Mutating an antibody Fv against a DUF7508 protein

The target is a bacterial DUF7508 domain-containing protein: MALDQTWEFTALMVASAPGEPGVYALWEKGDLIYYGAALGGTMTIRSRLGDHFSGRDGACTVRATHYSWELSLDPKAREAALLDEYRAAHHRLPRCNAKAA

The starting antibody Fv is: VH: QVQLQQSGPELVKPGASVKISCKASGYDFLLSAMNWVKQRPGQGLEWIGRIILIFGTINYSEKFKGKATLTADKSSSTAYMHLSSLTSVDSAVYFCARNNMESSGDFVMDYWGQGTSVTVSS VL: DILLTQSPAILSVSPGERVSLSCRASQSVDDFLHWYQQRTNGSPRPLIKYASTLLSGIPSRFSGSGSGTDFTLNINSVESEDIADYFCQQAYEEPFTFGAGTKLELK

Predicted starting complex, target first:
């Protein structure tokens, strides 16, 4: 999956993320901690990652060390599928998605 | 060496506005955030907000929305804070203070300006 | 907003004494807690980041400990230059907040 390719969660690498709609994942070292979606318009993968990096989405995702992304024409549906797959494998949400609920 | 040089003291009347500058040198301005902090005698330190230069994002404490406006000029490595509709409670020393954003998780205010005194007199 | 309560408000000491300054958070801030020193008419400067990491150029007589809600700044042998106000700050969530400070003064 495209989400298996990871990038360091730094200001420069986040600024290089796509200015496009899609989904993204946040990782704390090897652990997946969050799935999110960028719906389009002003909400892009880059802008959502920047919000997480700056702490606007809380302290849980600020701890991320890496991110990954996948472009999507239907980010809501793709995010839901990723969360369903994770829940089937782990019997819980990723820990930063659980805190957001 | 990292330096933050703020503009000089302001003496103004109620209802006026001021714009405080904070000129940065000795580091990559783009890879940083600039915080603004208010200090009144006996009131301690209050975080006003910050601007994150590489993302162009600005975050305010709710208490200061409508009071403070943060901007920056990347070409001159200068951050600005505009304070509007000043009253006596706005009389304070205002500091700029940076976060280094070159790596994740380093959100300490590691360098501070010398402070800018704003006095609102009737 | 996360409230930080510092105690004592004022601490009178003689040079050479060991002192401990307390900071208590109204909810867990994990280790997202920083300590600053402010001398009279000076700007704050950081001493300790993330509860226990000493910043470059800060004397080794300073140390920090704690996590969650209870944090301590220690000065193991106070020097006259350490007379200042000391503030804790949480960086766990916006708005970032500061404690009201401990004033360290000479006996």
């Amino acid at each position: 999956m495209a989400l298996d390719q990871t990038w360091e969660f730094t200001a420069l690498m986040v600024a290089s993320a796509p200015g496009e709609p899609g989904v993204y994942a946040l990782w704390e070292k090897g652990d997946l901690i969050y799935y999110g979606a960028a719906l389009g318009g002003t909400m892009t993968i880059r802008s959502r990652l920047g919000d997480h990096f700056s702490g606007r989405d809380g302290a849980c995702t600020v701890r991320a060390t890496h991110y990954s992304w996948e472009l999507s024409l239907d980010p809501k549906a793709r995010e839901a599928a990723l969360l369903d797959e994770y829940r089937a494998a782990h019997h819980r949400l990723p820990r930063c998605n659980a805190k957001a609920a | 060496q990292v330096q933050l040089q703020q503009s000089g003291p302001e003496l103004v009347k109620p209802g006026a506005s001021v714009k405080i500058s904070c000129k940065a040198s000795g580091y990559d301005f783009l890879l940083s955030a600039m915080n603004w902090v208010k200090q009144r005698p006996g009131q301690g330190l209050e975080w006003i907000g910050r601007i994150i230069l590489i993302f162009g994002t600005i975050n305010y404490s709710e208490k200061f929305k409508g009071k403070a406006t943060l901007t920056a000029d990347k070409s001159s490595s200068t951050a600005y804070m505009h304070l509007s509709s000043l009253t006596s409670v706005d009389s304070a020393v205002y500091f700029c203070a940076r976060n280094n954003m070159e790596s994740s998780g380093d959100f300490v205010m590691d360098y501070w300006g010398q402070g800018t005194s704003v006095t609102v007199s009737s | 907003d996360i409230l930080l309560t510092q105690s004592p408000a004022i601490l009178s000491v003689s040079p050479g004494e060991r002192v401990s300054l307390s900071c208590r958070a109204s909810q867990s801030v994990d280790d997202f807690l920083h300590w600053y020193q402010q001398r009279t008419n000076g700007s704050p400067r950081p001493l300790i980041k993330y509860a226990s990491t000493l910043l470059s150029g800060i004397p080794s007589r300073f140390s920090g400990s704690g996590s969650g809600t209870d944090f301590t700044l220690n000065i193991n042998s106070v020097e006259s230059e350490d007379i200042a106000d000391y503030f804790c700050q949480q960086a766990y969530e916006e708005p970032f907040t500061f404690g009201a400070g401990t004033k360290l003064e000479l006996k």

All structures and effects on binding described here are computer predictions, not measurements.

What happens with H:F55H, in CDR-H2? (H: and L: mark the antibody's heavy and light chains, each numbered sequentially; target residues have no prefix.) The phenylalanine rests against A11, V14, A15, G50 and F53, all in target helices. The variant ranks far lower than the starting design, and no reliable binding pose emerges. Histidine is aromatic too, but probably too polar for this greasy patch.

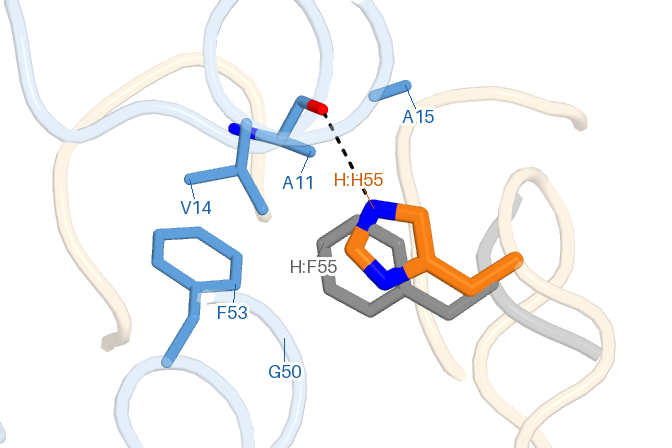
H:F55H beside target A11, V14, A15, G50 and F53, with the old side chain gray, the new one orange and the target's residues blue. Throughout, dashed lines are the polar contacts of just the one model drawn; only those that persist from model to model count as bonds in the text.

How does H:L31W fare in CDR-H1, where the leucine touches L12? The modelled interface deteriorates sharply, and the antibody can no longer be placed on the target with confidence. Both side chains are hydrophobic, so the likely problem is shape: a broad, rigid indole may not fit where two leucines meet.

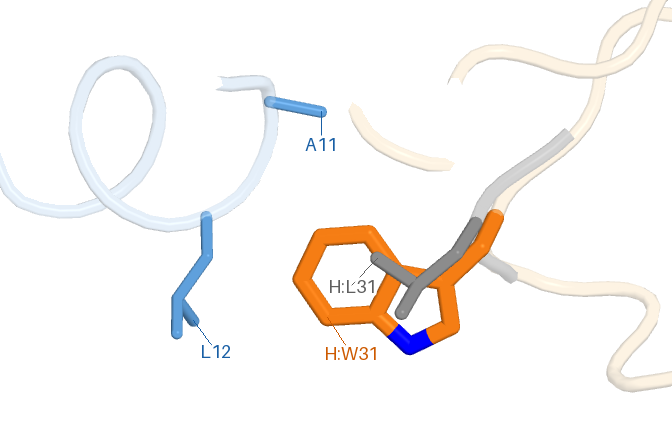
H:L31W with target A11 and L12.

What does H:R50Y do to CDR-H2, whose arginine hydrogen-bonds to the backbone of S54? This variant ranks lower than the starting design. Its pose is uncertain, leaving no new contacts to interpret, though a stiff aromatic ring may be hard to accommodate in place of a flexible arginine.

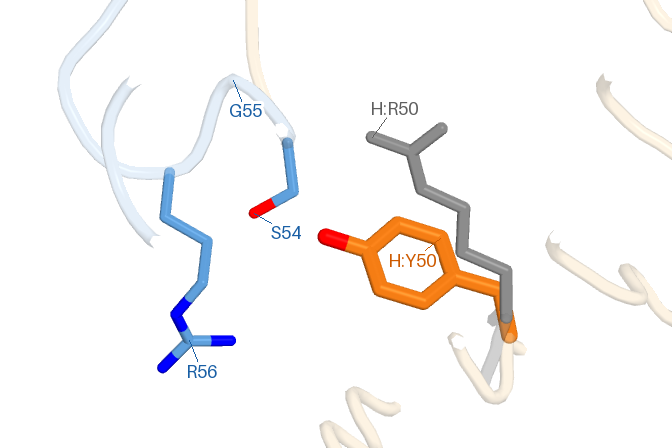
H:R50Y near target S54, G55 and R56.

And if the same arginine, with its bond to S54, becomes proline in H:R50P? The ranking is essentially unchanged, so the starting design remains the best design so far. Proline makes no consistent contact with the target, but H:N59 gains a hydrogen bond to R56. That gain might offset the loss; in any case, the bond to S54 does not appear indispensable.

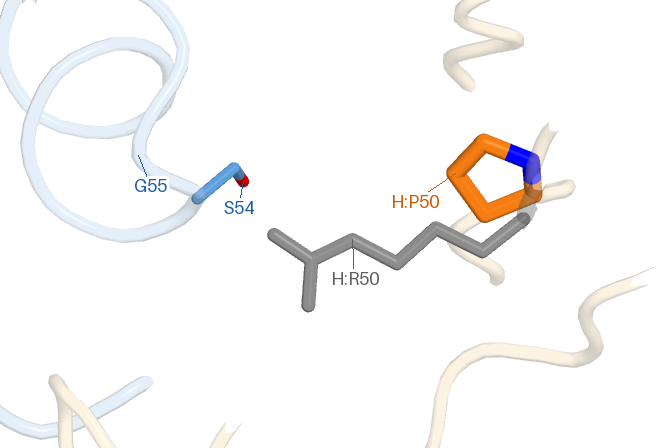
H:R50P near target S54 and G55.

Moving to CDR-H3, what comes of H:S104W? The serine lies against two aromatic residues, F9 and F53. With tryptophan, the modelled interface deteriorates. The new ring settles on T65 instead of that pair, while H:F55 loses touch with A11 and H:N59 with R56. The extra bulk seems to shift the fit enough to disturb the neighboring CDR-H2.

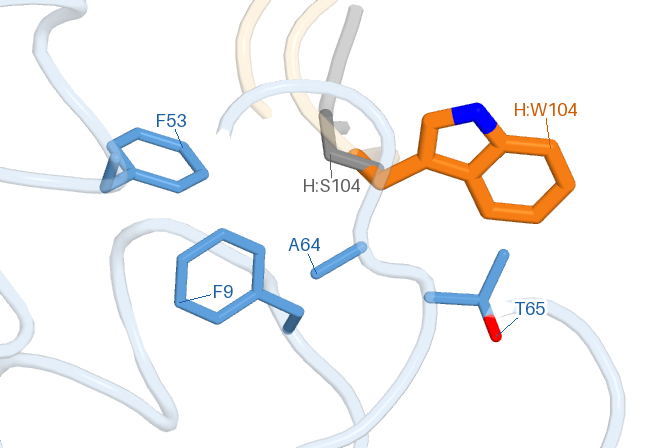
H:S104W with target F9, F53, A64 and T65.

How does the light chain respond to L:Y92L, which replaces a CDR-L3 tyrosine lying against A59? The variant ranks about level with the starting design and is not carried forward. Leucine still reaches A59, suggesting that this contact needs no aromatic ring. The salt bridge from L:D30 to R63 disappears, with little apparent net cost.

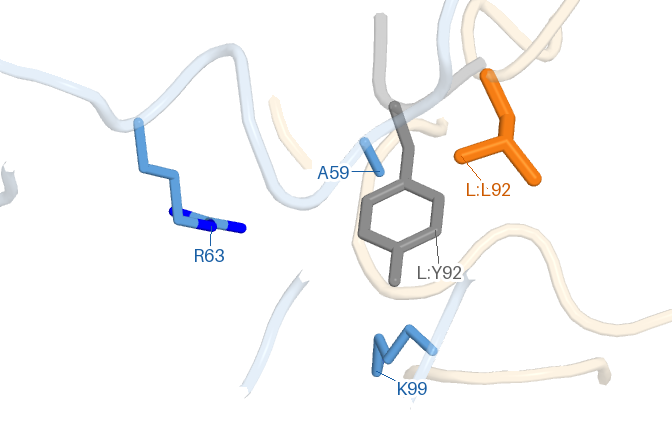
L:Y92L with target A59, R63 and K99.

What about H:I54R, at a CDR-H2 isoleucine that sits against A11, L12 and A15? It ranks much lower, with no dependable pose. Those alanine and leucine side chains offer nothing to pair with a charge, so burying a long, positive arginine among them is probably costly.

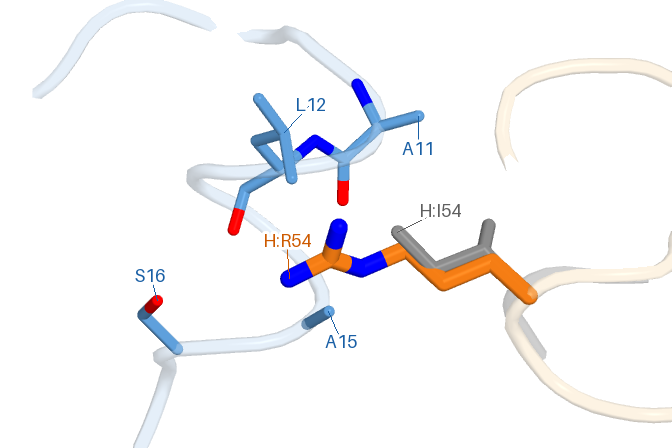
H:I54R, overlaid on the earlier design's pose, with target A11, L12, A15 and S16.

What is the effect of H:G105S, at a CDR-H3 glycine with no consistent target contact? The modelled interface improves, and this becomes the best design so far. The serine lies against F53 and hydrogen-bonds to its backbone. Elsewhere, H:N59 gains a hydrogen bond to R56, while H:F55 lets go of A11 and H:S104 of F53. A small polar side chain plausibly fills a gap and satisfies a backbone group without crowding the loop.

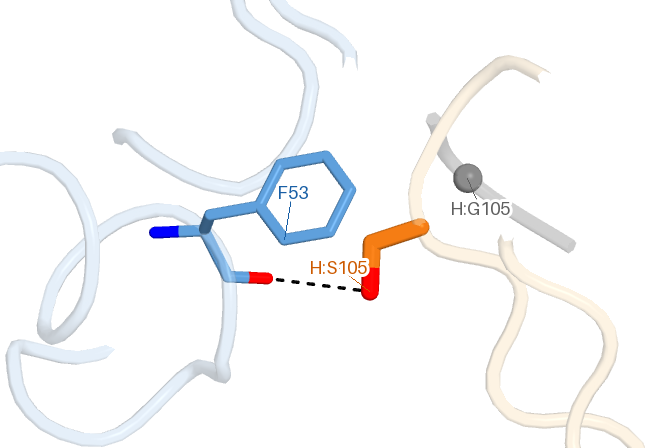
H:G105S beside target F53.

With H:G105S carried forward, how does L:F32N do? In this design, the CDR-L1 phenylalanine spans A59, V62 and R63. The variant ranks far below the best design so far. Asparagine only grazes A59, and is presumably too short and polar to replace the ring's broad contact with this helical surface.

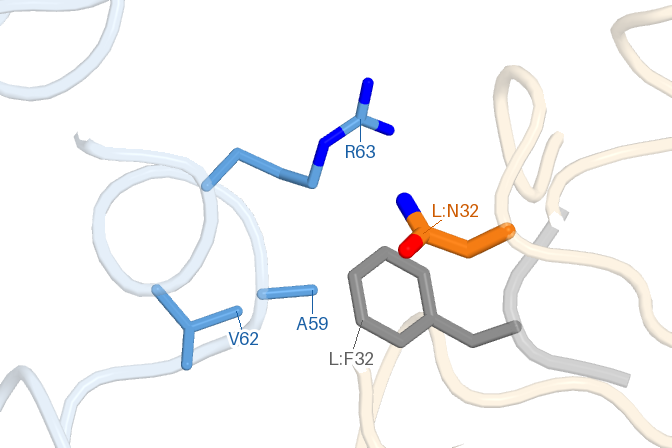
L:F32N with target A59, V62 and R63.

Back at the arginine that bonds to the S54 backbone, what does H:R50N bring? The modelled interface deteriorates, and asparagine finds no lasting contact. Losing the hydrogen bond may contribute, but proline also lost it and held level, albeit before H:G105S was present. The contacts alone do not explain this position's preferences.

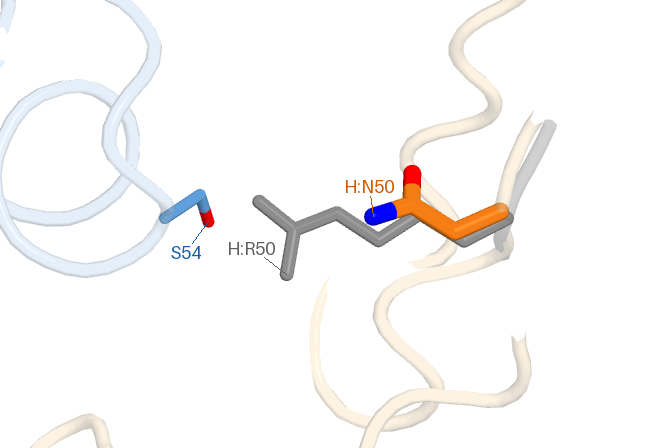
H:R50N beside target S54.

What follows from H:N59G, in CDR-H2? The asparagine leans on R56 and hydrogen-bonds to it. The variant ranks higher and becomes the best design so far, carrying H:G105S + H:N59G. Glycine makes no steady contact with the target, so the contacts do not account for the gain. Perhaps the polar interaction barely repays the cost of shedding water, or glycine lets the backbone relax.

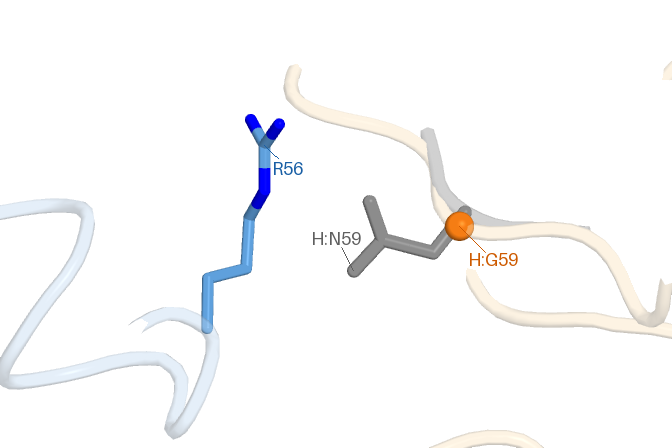
H:N59G beside target R56.

On this new background, how does H:S105K compare? The serine it replaces touches F53 and bonds to its backbone. The modelled interface deteriorates greatly, even though lysine reaches F9, F53 and V62 and hydrogen-bonds to the backbone of A64. The bond to F53 is gone, and fitting a long, charged side chain among hydrophobic residues likely costs more than the added contacts return.

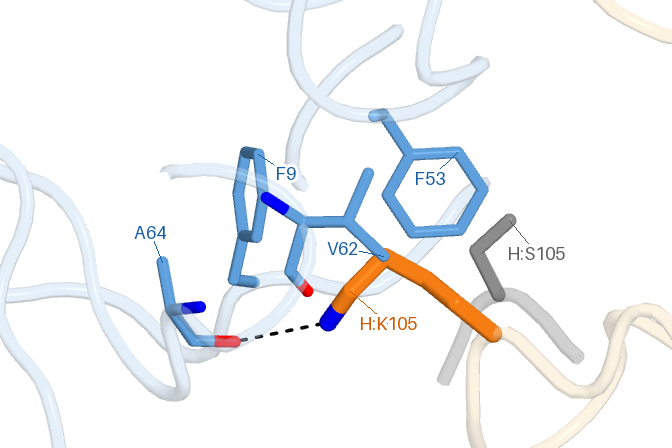
H:S105K with target F9, F53, V62 and A64.

What difference does a hydroxyl make in H:F107Y? This CDR-H3 phenylalanine contacts S54, G55 and V62. The tyrosine variant ranks far lower. It forms hydrogen bonds to the backbones of F53, S54 and G55 and still rests on S54 and V62, so its contacts give no obvious reason. One possibility is that burying the hydroxyl against the backbone brings strain or a desolvation cost that those bonds cannot cover.

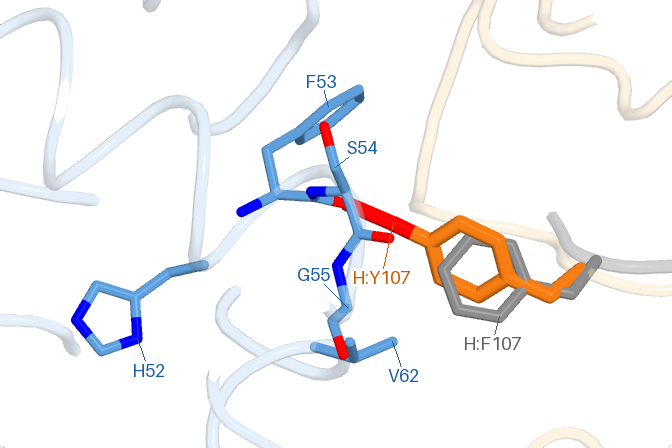
H:F107Y with target H52, F53, S54, G55 and V62.

How does that substitution play out in the light chain, as L:F32Y, where the ring covers A59, V62 and R63? The modelled interface deteriorates severely. Tyrosine keeps A59 and R63 and adds a hydrogen bond to the A59 backbone, but loses V62. Asparagine lost V62 as well, which suggests that nonpolar contact with this valine matters more than a new polar bond.

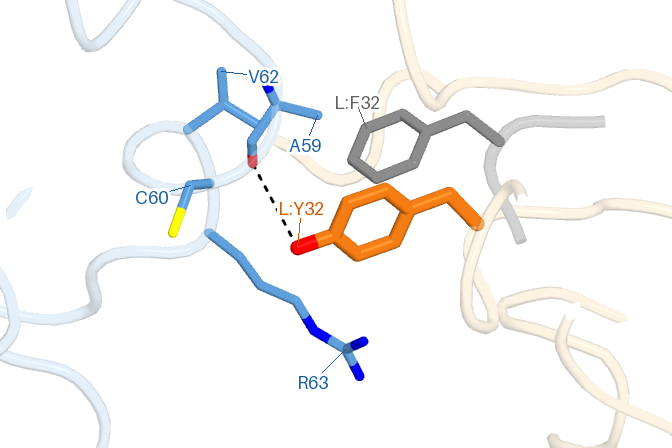
L:F32Y with target A59, C60, V62 and R63.

What if CDR-H2 takes H:F55T? In the best design so far, the phenylalanine lies across V14, A15, G50 and F53. Threonine ranks much lower and yields no trustworthy pose. Like histidine, it is smaller and more polar than phenylalanine, so both results point to a need for a large hydrophobic side chain here.

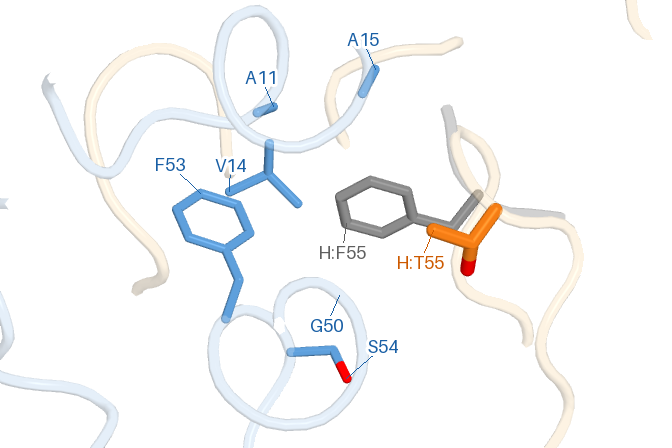
H:F55T with target A11, V14, A15, G50, F53 and S54.

Where does H:S105N land, given the serine's contact and backbone hydrogen bond with F53? It ranks lower. Asparagine preserves both interactions, and H:M101 even gains a backbone-to-backbone hydrogen bond with A11. The contacts leave the drop unexplained, although the larger amide may fit less comfortably than a hydroxyl.

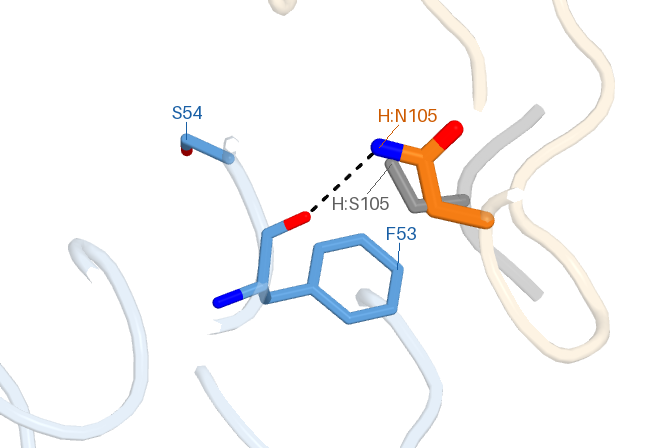
H:S105N near target F53 and S54.

What does H:S103Y change, at a CDR-H3 serine that only brushes F9, T10, A11 and F53? The modelled interface deteriorates. Tyrosine makes just glancing contact with F9 and T10, and H:I54 comes away from L12. The ring appears to gain little for itself while unsettling an existing hydrophobic contact.

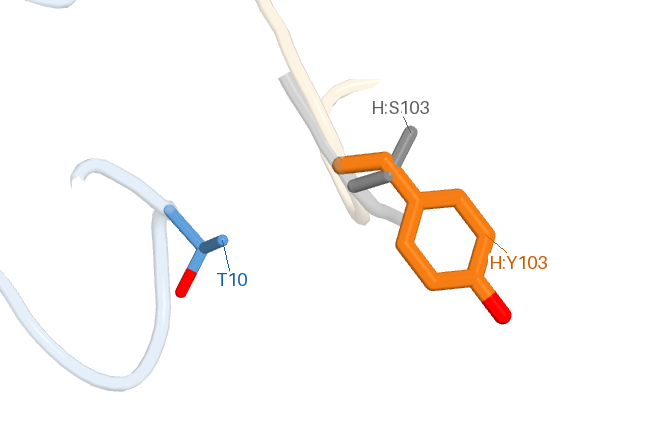
H:S103Y beside target T10.

And what of H:S105W, which swaps the serine that touches and bonds to F53 for tryptophan? This variant ranks far lower. Tryptophan still lies against F53 but lacks the backbone hydrogen bond. H:F107 loses G55, while H:I58 gains a backbone hydrogen bond to R56. Together with lysine and asparagine, this suggests a site with room for little more than serine.

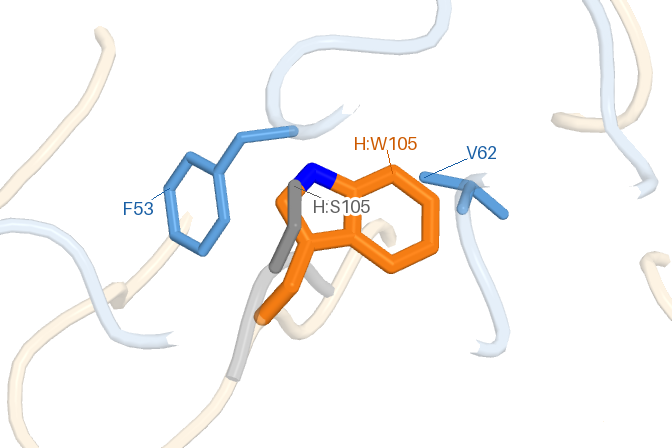
H:S105W with target F53 and V62.

The best design overall carries H:N59G + H:G105S: VH: QVQLQQSGPELVKPGASVKISCKASGYDFLLSAMNWVKQRPGQGLEWIGRIILIFGTIGYSEKFKGKATLTADKSSSTAYMHLSSLTSVDSAVYFCARNNMESSSDFVMDYWGQGTSVTVSS VL: DILLTQSPAILSVSPGERVSLSCRASQSVDDFLHWYQQRTNGSPRPLIKYASTLLSGIPSRFSGSGSGTDFTLNINSVESEDIADYFCQQAYEEPFTFGAGTKLELK

It ranks far higher than the starting design, and its interface is predicted with confidence.

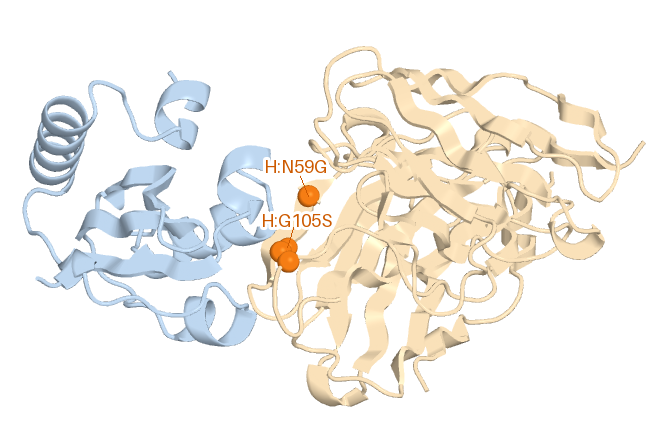
The final complex, with the target pale blue, the antibody pale orange and the mutated positions H:N59G + H:G105S as orange spheres.

For this target, the predictions favor a binder that covers its nonpolar helical patch with well-fitted hydrophobic side chains. H:L31 meets L12, H:I54 lies on A11, L12 and A15, and H:F55 bridges V14, A15, G50 and F53. Beside them, H:M101 touches F53 and H:I52 touches S54. Around V62, the preference is for phenylalanine at both H:F107 and L:F32, while the contact between L:Y92 and A59 tolerates leucine.

Polar contacts are favored more selectively. A small hydrogen-bonding side chain at H:S105 suits the F53 backbone, and glycine at H:G59 is preferred to an asparagine that bonds to R56. H:R50 keeps its bond to S54, though proline ranks similarly in the starting design. R63 pairs with a CDR-L1 aspartate, L:D30 at the start and L:D31 in the final design, but no variant tests either directly.

The predictions disfavor charge or added polarity on the hydrophobic patch, hydroxyls on the two rings that meet V62, bulky aromatics in place of H:L31, H:S103 or H:S104, and side chains larger than serine at H:S105. Extra hydrogen bonds are a poor guide on their own here, since several variants gain them and still rank lower.